A protein surface made of exposed strands poses a mixed chemical problem. Its backbone offers hydrogen bonds only to a chain that lines up correctly, while its side chains put greasy and charged groups side by side. Our target, the UPF0225 protein Tgr7_1062, presents such a surface, and our binder is a 113-residue nanobody. Every structure and every verdict on binding here is computed, not measured.

The target sequence: MNHEPCPCGSGKAYEACCGAYHAGEALPETAEQLMRSRYSAFVRGDADYLLATWHSSTRPASLDLDARVKWLGLKVHAATAGGPGDESGTVSFVARHKIGGRAYRLEETSRFVREAGRWVYVDGDVS

The starting nanobody: QVQLQESGGGLVQPGGSLRLSCAASGTILRKNNIGWYRQAPGKERELVASIILGLGRLYAESVEGRFTISRDNVKNTLYLQMNSLKPEDTAMYYCRDITKNSWGQGTQVTVSS

A model of the two together, with the target as the first chain:
């Protein structure tokens, strides 16, 4: 339980990885860390964390997460900027999941910026 | 009242392309989970592609690399670009605002030699 691998695929236990961000014990220092923490939040159905890490200009009023989705993994392909000293960055990634026994592939290049000193999600390449 | 109007279906040969459009009113597509579903005769309706708010574009493995979902926020319109079409893609295609659980009327896509 407390030794379960983090859904983000870092190789660390959840509580020592994205769980620290979800608990508010630490803030992501890079756009990639934020992105991984948001993926883990999608896996766990943590809509509050997702809304709290969304840029104010693009944040939806509410978020309905489907608990029937079985997430199978995340692979980060690239990051452009988004380091500890940067004010913006992008992260490109792929994830896979199943719905009703059918396999699906998720792909995105997501944009992140700092808002009030912390990394937040803005939008993706479909916006 | 949410209204979704699909267009762009038709008859096409294998290997061909079609672009489906879904014009929306009574909802703002960029704020919702949205997608394309299809139903072949005698089969259950299945998700083909979607845009998951805050996460990205999702594709069924069967259409990966051939279909592209996109959205025009100004026109409030969802698109599905379908390339390299196969007979197996023959189905009624539906636009759905997943968040609002609203469906369009569907547009028929038929791929035959």
């Amino acid at each position: 339980m407390n030794h379960e691998p983090c859904p983000c695929g870092s190789g660390k236990a959840y509580e020592a990885c994205c769980g620290a961000y979800h608990a508010g014990e630490a803030l992501p220092e890079t756009a990639e860390q934020l992105m991984r923490s948001r993926y883990s939040a999608f896996v766990r159905g943590d809509a509050d964390y997702l809304l709290a890490t969304w840029h104010s200009s693009t944040r939806p009023a509410s978020l309905d997460l489907d608990a029937r989705v079985k997430w199978l993994g995340l692979k980060v392909h690239a990051a452009t900027a988004g380091g500890p000293g940067d004010e913006s960055g992008t992260v490109s990634f792929v994830a896979r999941h199943k719905i009703g026994g059918r396999a699906y592939r998720l792909e995105e290049t997501s944009r992140f910026v700092r808002e009030a000193g912390r990394w937040v999600y803005v939008d993706g390449d479909v916006s | 009242q949410v209204q979704l109007q699909e267009s762009g279906g038709g008859l096409v040969q294998p290997g061909g392309s079609l672009r489906l459009s879904c014009a929306a009113s009574g909802t703002i597509l960029r704020k919702n989970n949205i997608g394309w579903y299809r139903q072949a005769p005698g089969k259950e309706r299945e998700l083909v592609a979607s845009i998951i708010l805050g996460l990205g574009r999702l594709y069924a493995e069967s259409v990966e690399g051939r279909f592209t979902i996109s959205r025009d926020n100004v026109k409030n319109t969802l698109y599905l670009q379908m390339n390299s079409l196969k007979p197996e893609d023959t189905a009624m295609y539906y636009c759905r605002d997943i968040t609002k659980n609203s469906w369009g009327q569907g547009t028929q896509v038929t791929v035959s030699s």

Numbering is sequential along each chain and follows no antibody scheme. In the starting model, the binder's CDR2 loop and nearby framework form the interface. Binder Arg57, Tyr59 and Glu61 pair backbone to backbone with target Glu107, Arg105 and Ala103, while binder Leu53, Leu55 and Leu58 cover largely nonpolar patches. Each trial mutates the baseline, meaning the best design so far.

## Trial 1: p.Leu55Tyr and p.Gly56Met

Binder Leu55 nestles among target Phe42, Trp71, Phe93 and Leu106, and its neighbor Gly56 grazes target Leu106, Glu107 and Glu108. The predicted effect of p.Leu55Tyr with p.Gly56Met is to weaken binding sharply, so the baseline stays. No reliable bound arrangement emerges. Two larger side chains may crowd the loop, but their effects cannot be separated.

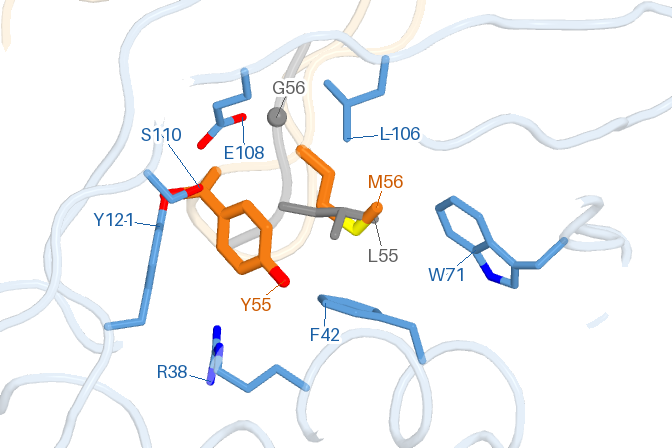
The p.Leu55Tyr and p.Gly56Met sites near target Phe42, Trp71, Leu106 and Glu108, with old side chains gray, new ones orange and target residues blue. Each close-up shows one of several predicted models, with close polar atoms joined by dashes; the discussion ignores those that don't recur across predictions.

## Trial 2: p.Gly54Leu and p.Leu58Tyr

The backbone of binder Gly54 hydrogen-bonds to target Arg38, and binder Leu58 rests against target His97, Tyr104 and Leu106. Relative to the baseline, p.Gly54Leu with p.Leu58Tyr is predicted to strongly disfavor complex formation, and both are dropped. The variant cannot be placed with confidence. Added bulk at either site could be responsible.

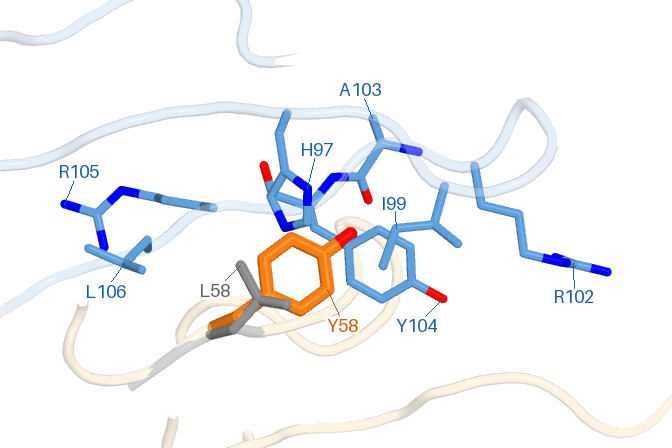
The p.Leu58Tyr site, with the variant overlaid on the earlier pose, near target His97, Tyr104 and Leu106.

## Trial 3: p.Arg57His

Binder Arg57 pairs with the backbone of target Glu107 and forms a salt bridge with target Asp125. With p.Arg57His, predicted affinity is about maintained, and the baseline keeps arginine. His57 preserves the backbone bond, hydrogen-bonds to target Glu108 and leans on target Val126. These contacts plausibly make up for the lost salt bridge.

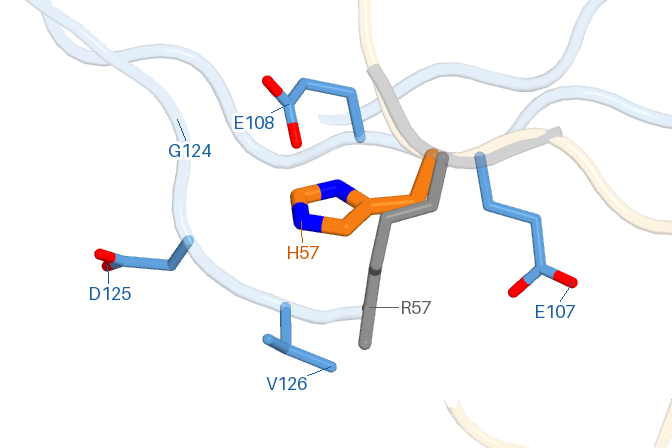
The p.Arg57His site with target Glu107, Glu108, Asp125 and Val126.

## Trial 4: p.Leu53Lys and p.Leu55Ile

Binder Leu53 lies against target Trp54 and Pro60, while binder Leu55 occupies the aromatic cluster around target Phe42. Modelled binding strength for the p.Leu53Lys and p.Leu55Ile variant is far lower than for the baseline, which stands. There is no trustworthy complex to inspect. A charge on a nonpolar patch could hurt, as could isoleucine's branch next to the backbone.

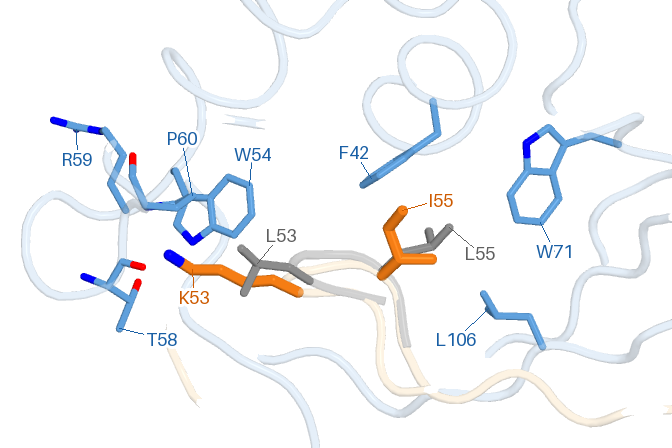
The p.Leu53Lys and p.Leu55Ile variant overlaid on the earlier pose, near target Phe42, Trp54, Pro60 and Trp71.

## Trial 5: p.Leu55Glu

This mutation puts an acid where binder Leu55 meets target Phe42, Trp71, Phe93 and Leu106. If tested, p.Leu55Glu is expected to come out behind the baseline, so leucine stays. The bound geometry is uncertain, but a likely cost is stripping water from a carboxylate in nonpolar surroundings.

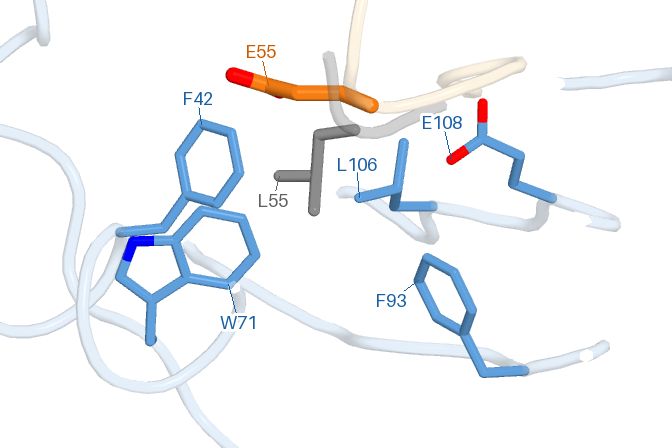
The p.Leu55Glu site among target Phe42, Trp71, Phe93 and Leu106.

## Trial 6: p.Arg57Asn

Here p.Arg57Asn shortens the binder residue that bonds to target Glu107 and Asp125. In the prediction, this binder badly underperforms the baseline and is set aside. It finds no dependable position on the target. Lost charge alone is a poor explanation, since histidine is tolerated; perhaps asparagine cannot supply the substitute contacts that the ring makes.

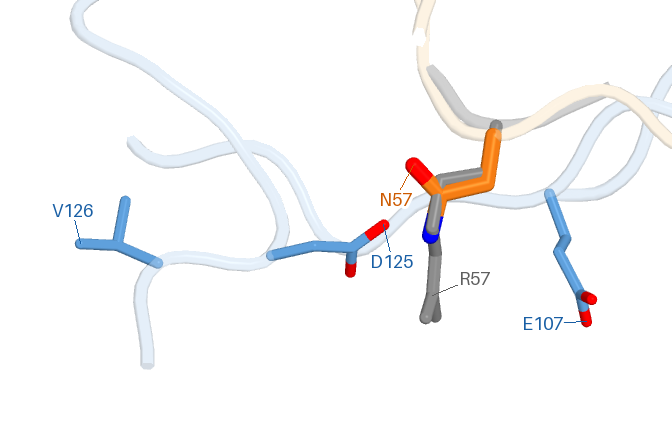
The p.Arg57Asn site with target Glu107, Asp125 and Val126.

## Trial 7: p.Tyr59Arg

Binder Tyr59 pairs with the backbone of target Arg105 and lays its side chain against target Glu107. What p.Tyr59Arg does to predicted binding is strengthen it greatly, and this variant becomes the baseline.

Arg59 retains the backbone bond and adds a salt bridge to target Glu107. It also comes close to the positive charge of target Arg105, but the attraction apparently outweighs that repulsion.

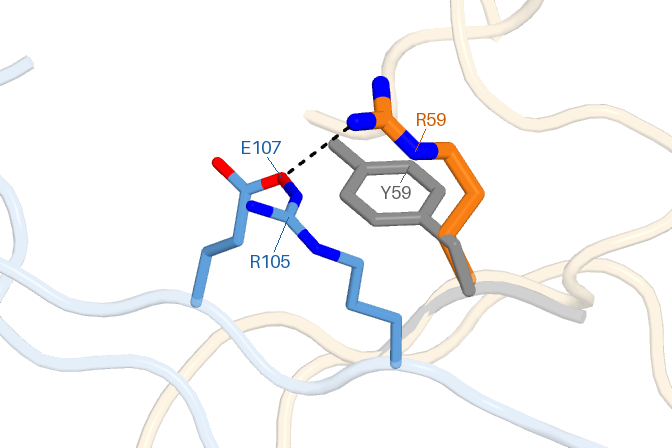
The p.Tyr59Arg site beside target Arg105 and Glu107.

## Trial 8: p.Leu55Gln

With Arg59 in place, p.Leu55Gln replaces the binder leucine in the target's aromatic cluster with a neutral amide. Relative to the baseline, it seems to leave modelled complex formation about unchanged, and it is not adopted.

Gln55 still contacts target Phe42, Trp71 and Leu106, though not Phe93. Elsewhere, a salt bridge from binder Arg71 to target Asp125 disappears. Glutamine is shaped much like glutamate, which suggests that charge is the trouble in trial 5, although the two baselines differ.

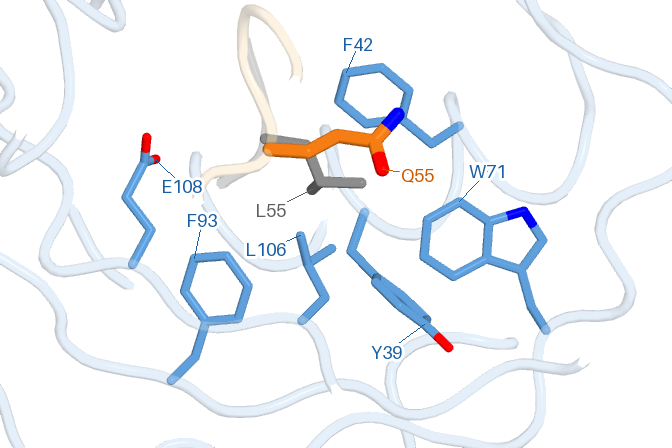
The p.Leu55Gln site among target Phe42, Trp71, Phe93 and Leu106.

## Trial 9: p.Arg59Leu

Binder Arg59 holds target Arg105 by the backbone and target Glu107 by a salt bridge. After p.Arg59Leu, computed affinity worsens, so arginine stays. Leu59 keeps only the backbone bond. Binder Arg57 gains contact with target Val126, while binder Arg71 loses its bridge to target Asp125. A purely nonpolar side chain probably suits the charged surroundings of position 59 less well.

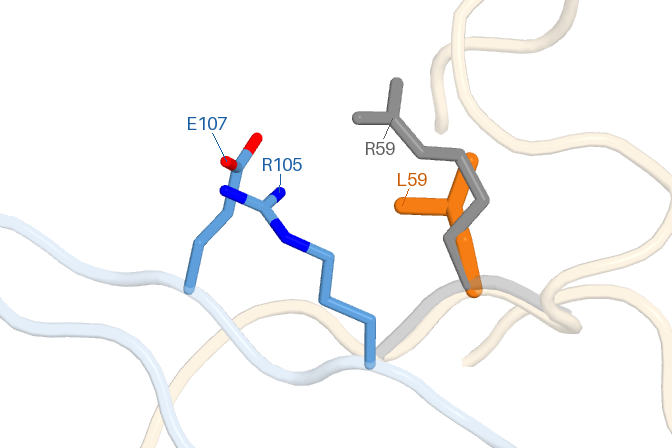
The p.Arg59Leu site beside target Arg105 and Glu107.

## Trial 10: p.Leu55Ile and p.Arg57Tyr

In this baseline, binder Leu55 still sits in the aromatic cluster, and binder Arg57 hydrogen-bonds to target Ser127 and the Glu107 backbone. Predicted binding for the p.Leu55Ile and p.Arg57Tyr variant is far weaker than for the baseline, and neither is kept. No convincing complex forms in the model. Ile55 now features in two steep losses, but each time another mutation could share the blame.

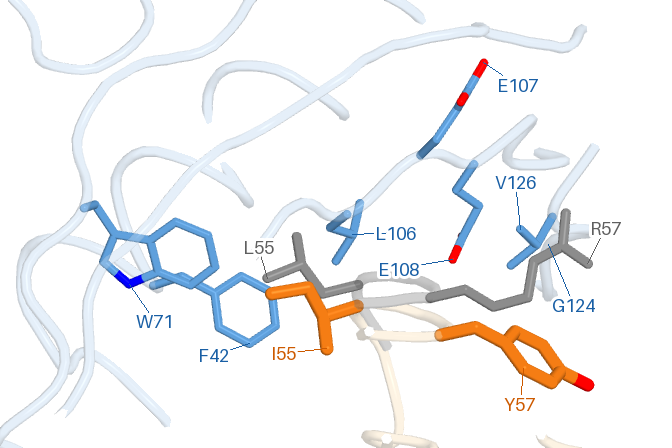
The p.Leu55Ile and p.Arg57Tyr sites with target Phe42, Trp71, Glu107 and Val126.

## Trial 11: p.Ile52Asp and p.Leu53Thr

Binder Ile52, also in CDR2, contacts target Leu106, and binder Leu53 covers target Trp54 and Pro60. Put to the test, p.Ile52Asp with p.Leu53Thr is expected to finish far behind the baseline, which is retained.

The binder shifts on the target. Asp52 lands near the like charge of target Glu108, Thr53 only brushes target Trp54, and binder Arg71 loses its bridge to target Asp125. Repulsion and reduced nonpolar contact may both contribute.

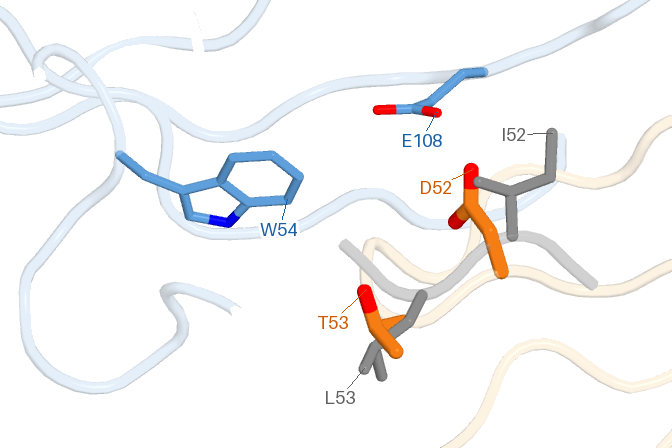
The p.Ile52Asp and p.Leu53Thr sites near target Trp54 and Glu108, with the old binder overlaid on the new pose.

## Trial 12: p.Ile52Glu and p.Arg59Gln

Here p.Ile52Glu replaces the binder isoleucine touching target Leu106, and p.Arg59Gln replaces the arginine bridging to target Glu107. The resulting binder is predicted to outperform the baseline, and both mutations carry forward.

Glu52 has no lasting target contact, and Gln59 keeps the backbone bond to target Arg105. Binder Gly56 gains a backbone hydrogen bond to target Glu108, while binder Leu55 loses target Phe93 and binder Arg71 loses target Asp125. Glutamine gives up the Glu107 salt bridge but also removes a like charge beside Arg105. That relief and the new hydrogen bond may help, yet the contacts do not fully explain the gain, and neither mutation can claim it alone.

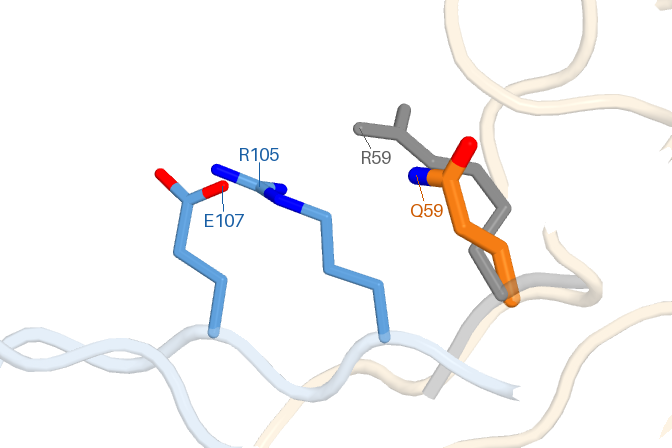
The p.Arg59Gln site beside target Arg105 and Glu107.

## Trial 13: p.Gly56Asp

Binder Gly56 now bonds through its backbone to target Glu108. The computed effect of p.Gly56Asp is to weaken binding severely, so glycine stays. The model offers no secure placement. Aspartate would bring negative charge toward target Glu107 and Glu108, and there may be little room for any side chain.

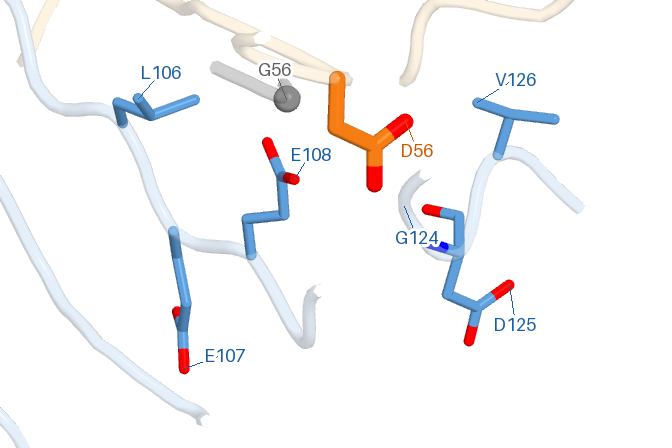
The p.Gly56Asp site near target Leu106, Glu107, Glu108 and Asp125.

## Trial 14: p.Leu55Val

Binder Leu55 currently touches target Phe42, Trp71 and Leu106. Compared with the baseline, p.Leu55Val is predicted to heavily disfavor the complex, and it is discarded. Its contacts cannot be read reliably. Valine is nonpolar but shorter, and it branches next to the backbone. Since glutamine is tolerated, reach and shape probably matter more here than greasiness alone.

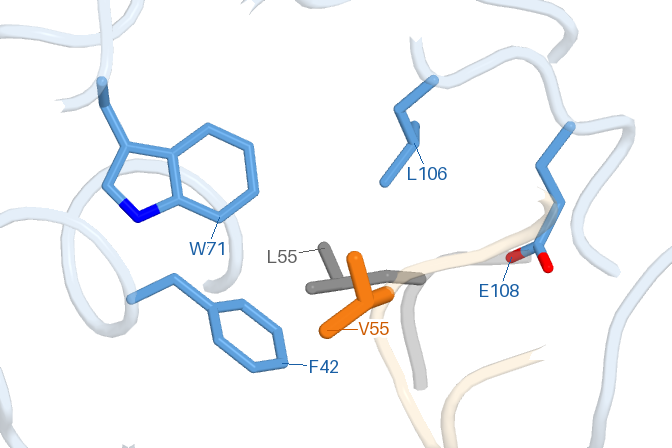
The p.Leu55Val site among target Phe42, Trp71 and Leu106.

## Trial 15: p.Gly54Lys and p.Gly56Thr

Binder Gly54 now skims target Arg38, Phe42, Trp54, Glu108 and Tyr121, while binder Gly56 bonds to target Glu108. With p.Gly54Lys and p.Gly56Thr together, predicted affinity falls steeply, and both glycines remain. No well-defined complex results. Glycine fits tight spaces and allows unusual backbone angles, so either replacement might distort the loop.

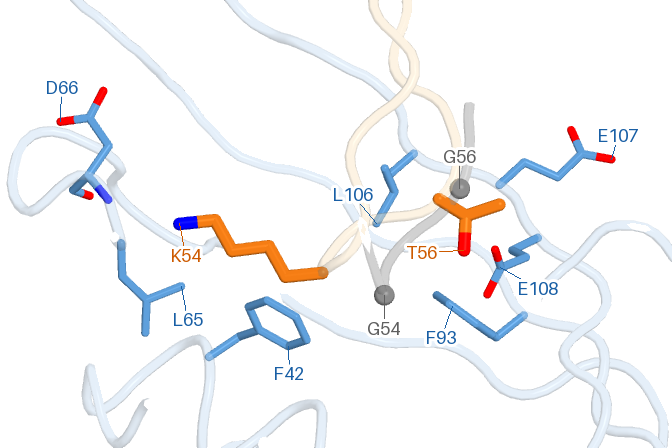
The p.Gly54Lys and p.Gly56Thr variant overlaid on the earlier pose, near target Phe42, Leu106 and Glu108.

## Trial 16: p.Gly56Leu

This mutation adds a nonpolar side chain where binder Gly56 bonds to target Glu108. Modelled binding strength for p.Gly56Leu is much lower than for the baseline, which is unchanged. The binder's placement is again unresolved. With both an acid and a hydrocarbon faring poorly as single mutations, the likely requirement is glycine's small size or flexibility.

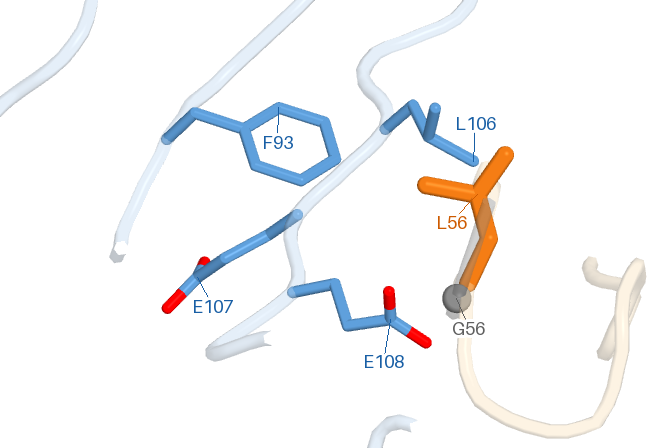
The p.Gly56Leu variant overlaid on the earlier pose, near target Phe93, Leu106, Glu107 and Glu108.

## Trial 17: p.Leu53Ile and p.Gly54Phe

Binder Leu53 rests on target Trp54 and Pro60, and binder Gly54 lightly meets several target residues, including Arg38 and Tyr121. If tested, p.Leu53Ile with p.Gly54Phe is expected to trail the baseline by a wide margin, so neither is kept. The prediction settles on no clear complex. A phenyl ring may not fit the glycine's space, though the isoleucine could also contribute.

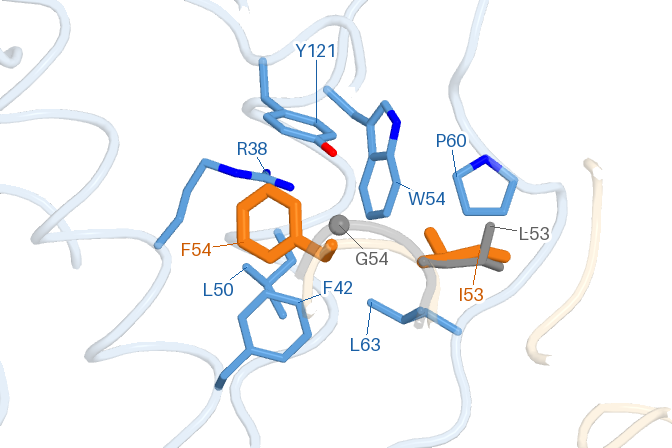
The p.Leu53Ile and p.Gly54Phe variant overlaid on the earlier pose, near target Arg38, Trp54, Pro60 and Tyr121.

## The design and the site

The best design overall comes from trial 12. It differs from the start by p.Ile52Glu and p.Tyr59Gln, and it is predicted to bind far better, with a confidently modelled interface.

Its sequence: QVQLQESGGGLVQPGGSLRLSCAASGTILRKNNIGWYRQAPGKERELVASIELGLGRLQAESVEGRFTISRDNVKNTLYLQMNSLKPEDTAMYYCRDITKNSWGQGTQVTVSS

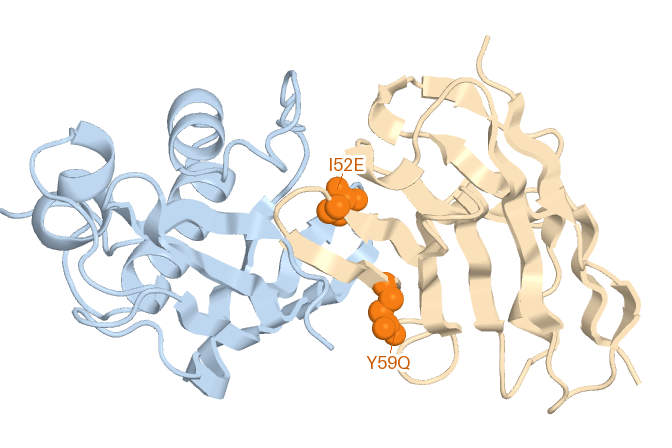
The whole final complex, with the target pale blue, the binder pale orange and the side chains from p.Ile52Glu and p.Tyr59Gln as orange spheres.

The predictions favor a binder that pairs its backbone with the target's strand, using positions 57, 59 and 61 against target Glu107, Arg105 and Ala103. Framework acids meet the nearby positive charges: binder Glu46 reaches target Arg102, Glu61 reaches target Arg96, and Glu64 reaches target Arg96 and Arg105. Binder Leu47 and Ala60 contact target Tyr104. These framework residues are never mutated, so their importance is inferred from structure alone.

In CDR2, the favored design keeps leucines at 53, 55 and 58 against the target's aromatic and nonpolar patches, although only position 55 is varied alone. It seems to need an uncharged side chain with enough reach and no early branch, such as leucine or glutamine. Position 57 accepts arginine or histidine. Position 59 does best with a long polar side chain, either arginine or, together with Glu52, glutamine.

The predictions argue against valine or glutamate at binder position 55, asparagine at 57, and trading arginine for leucine at 59. They also favor leaving the loop's glycines alone. The evidence is direct for Gly56 and comes only from paired mutations for Gly54, but every variant that replaces either is predicted to bind far worse.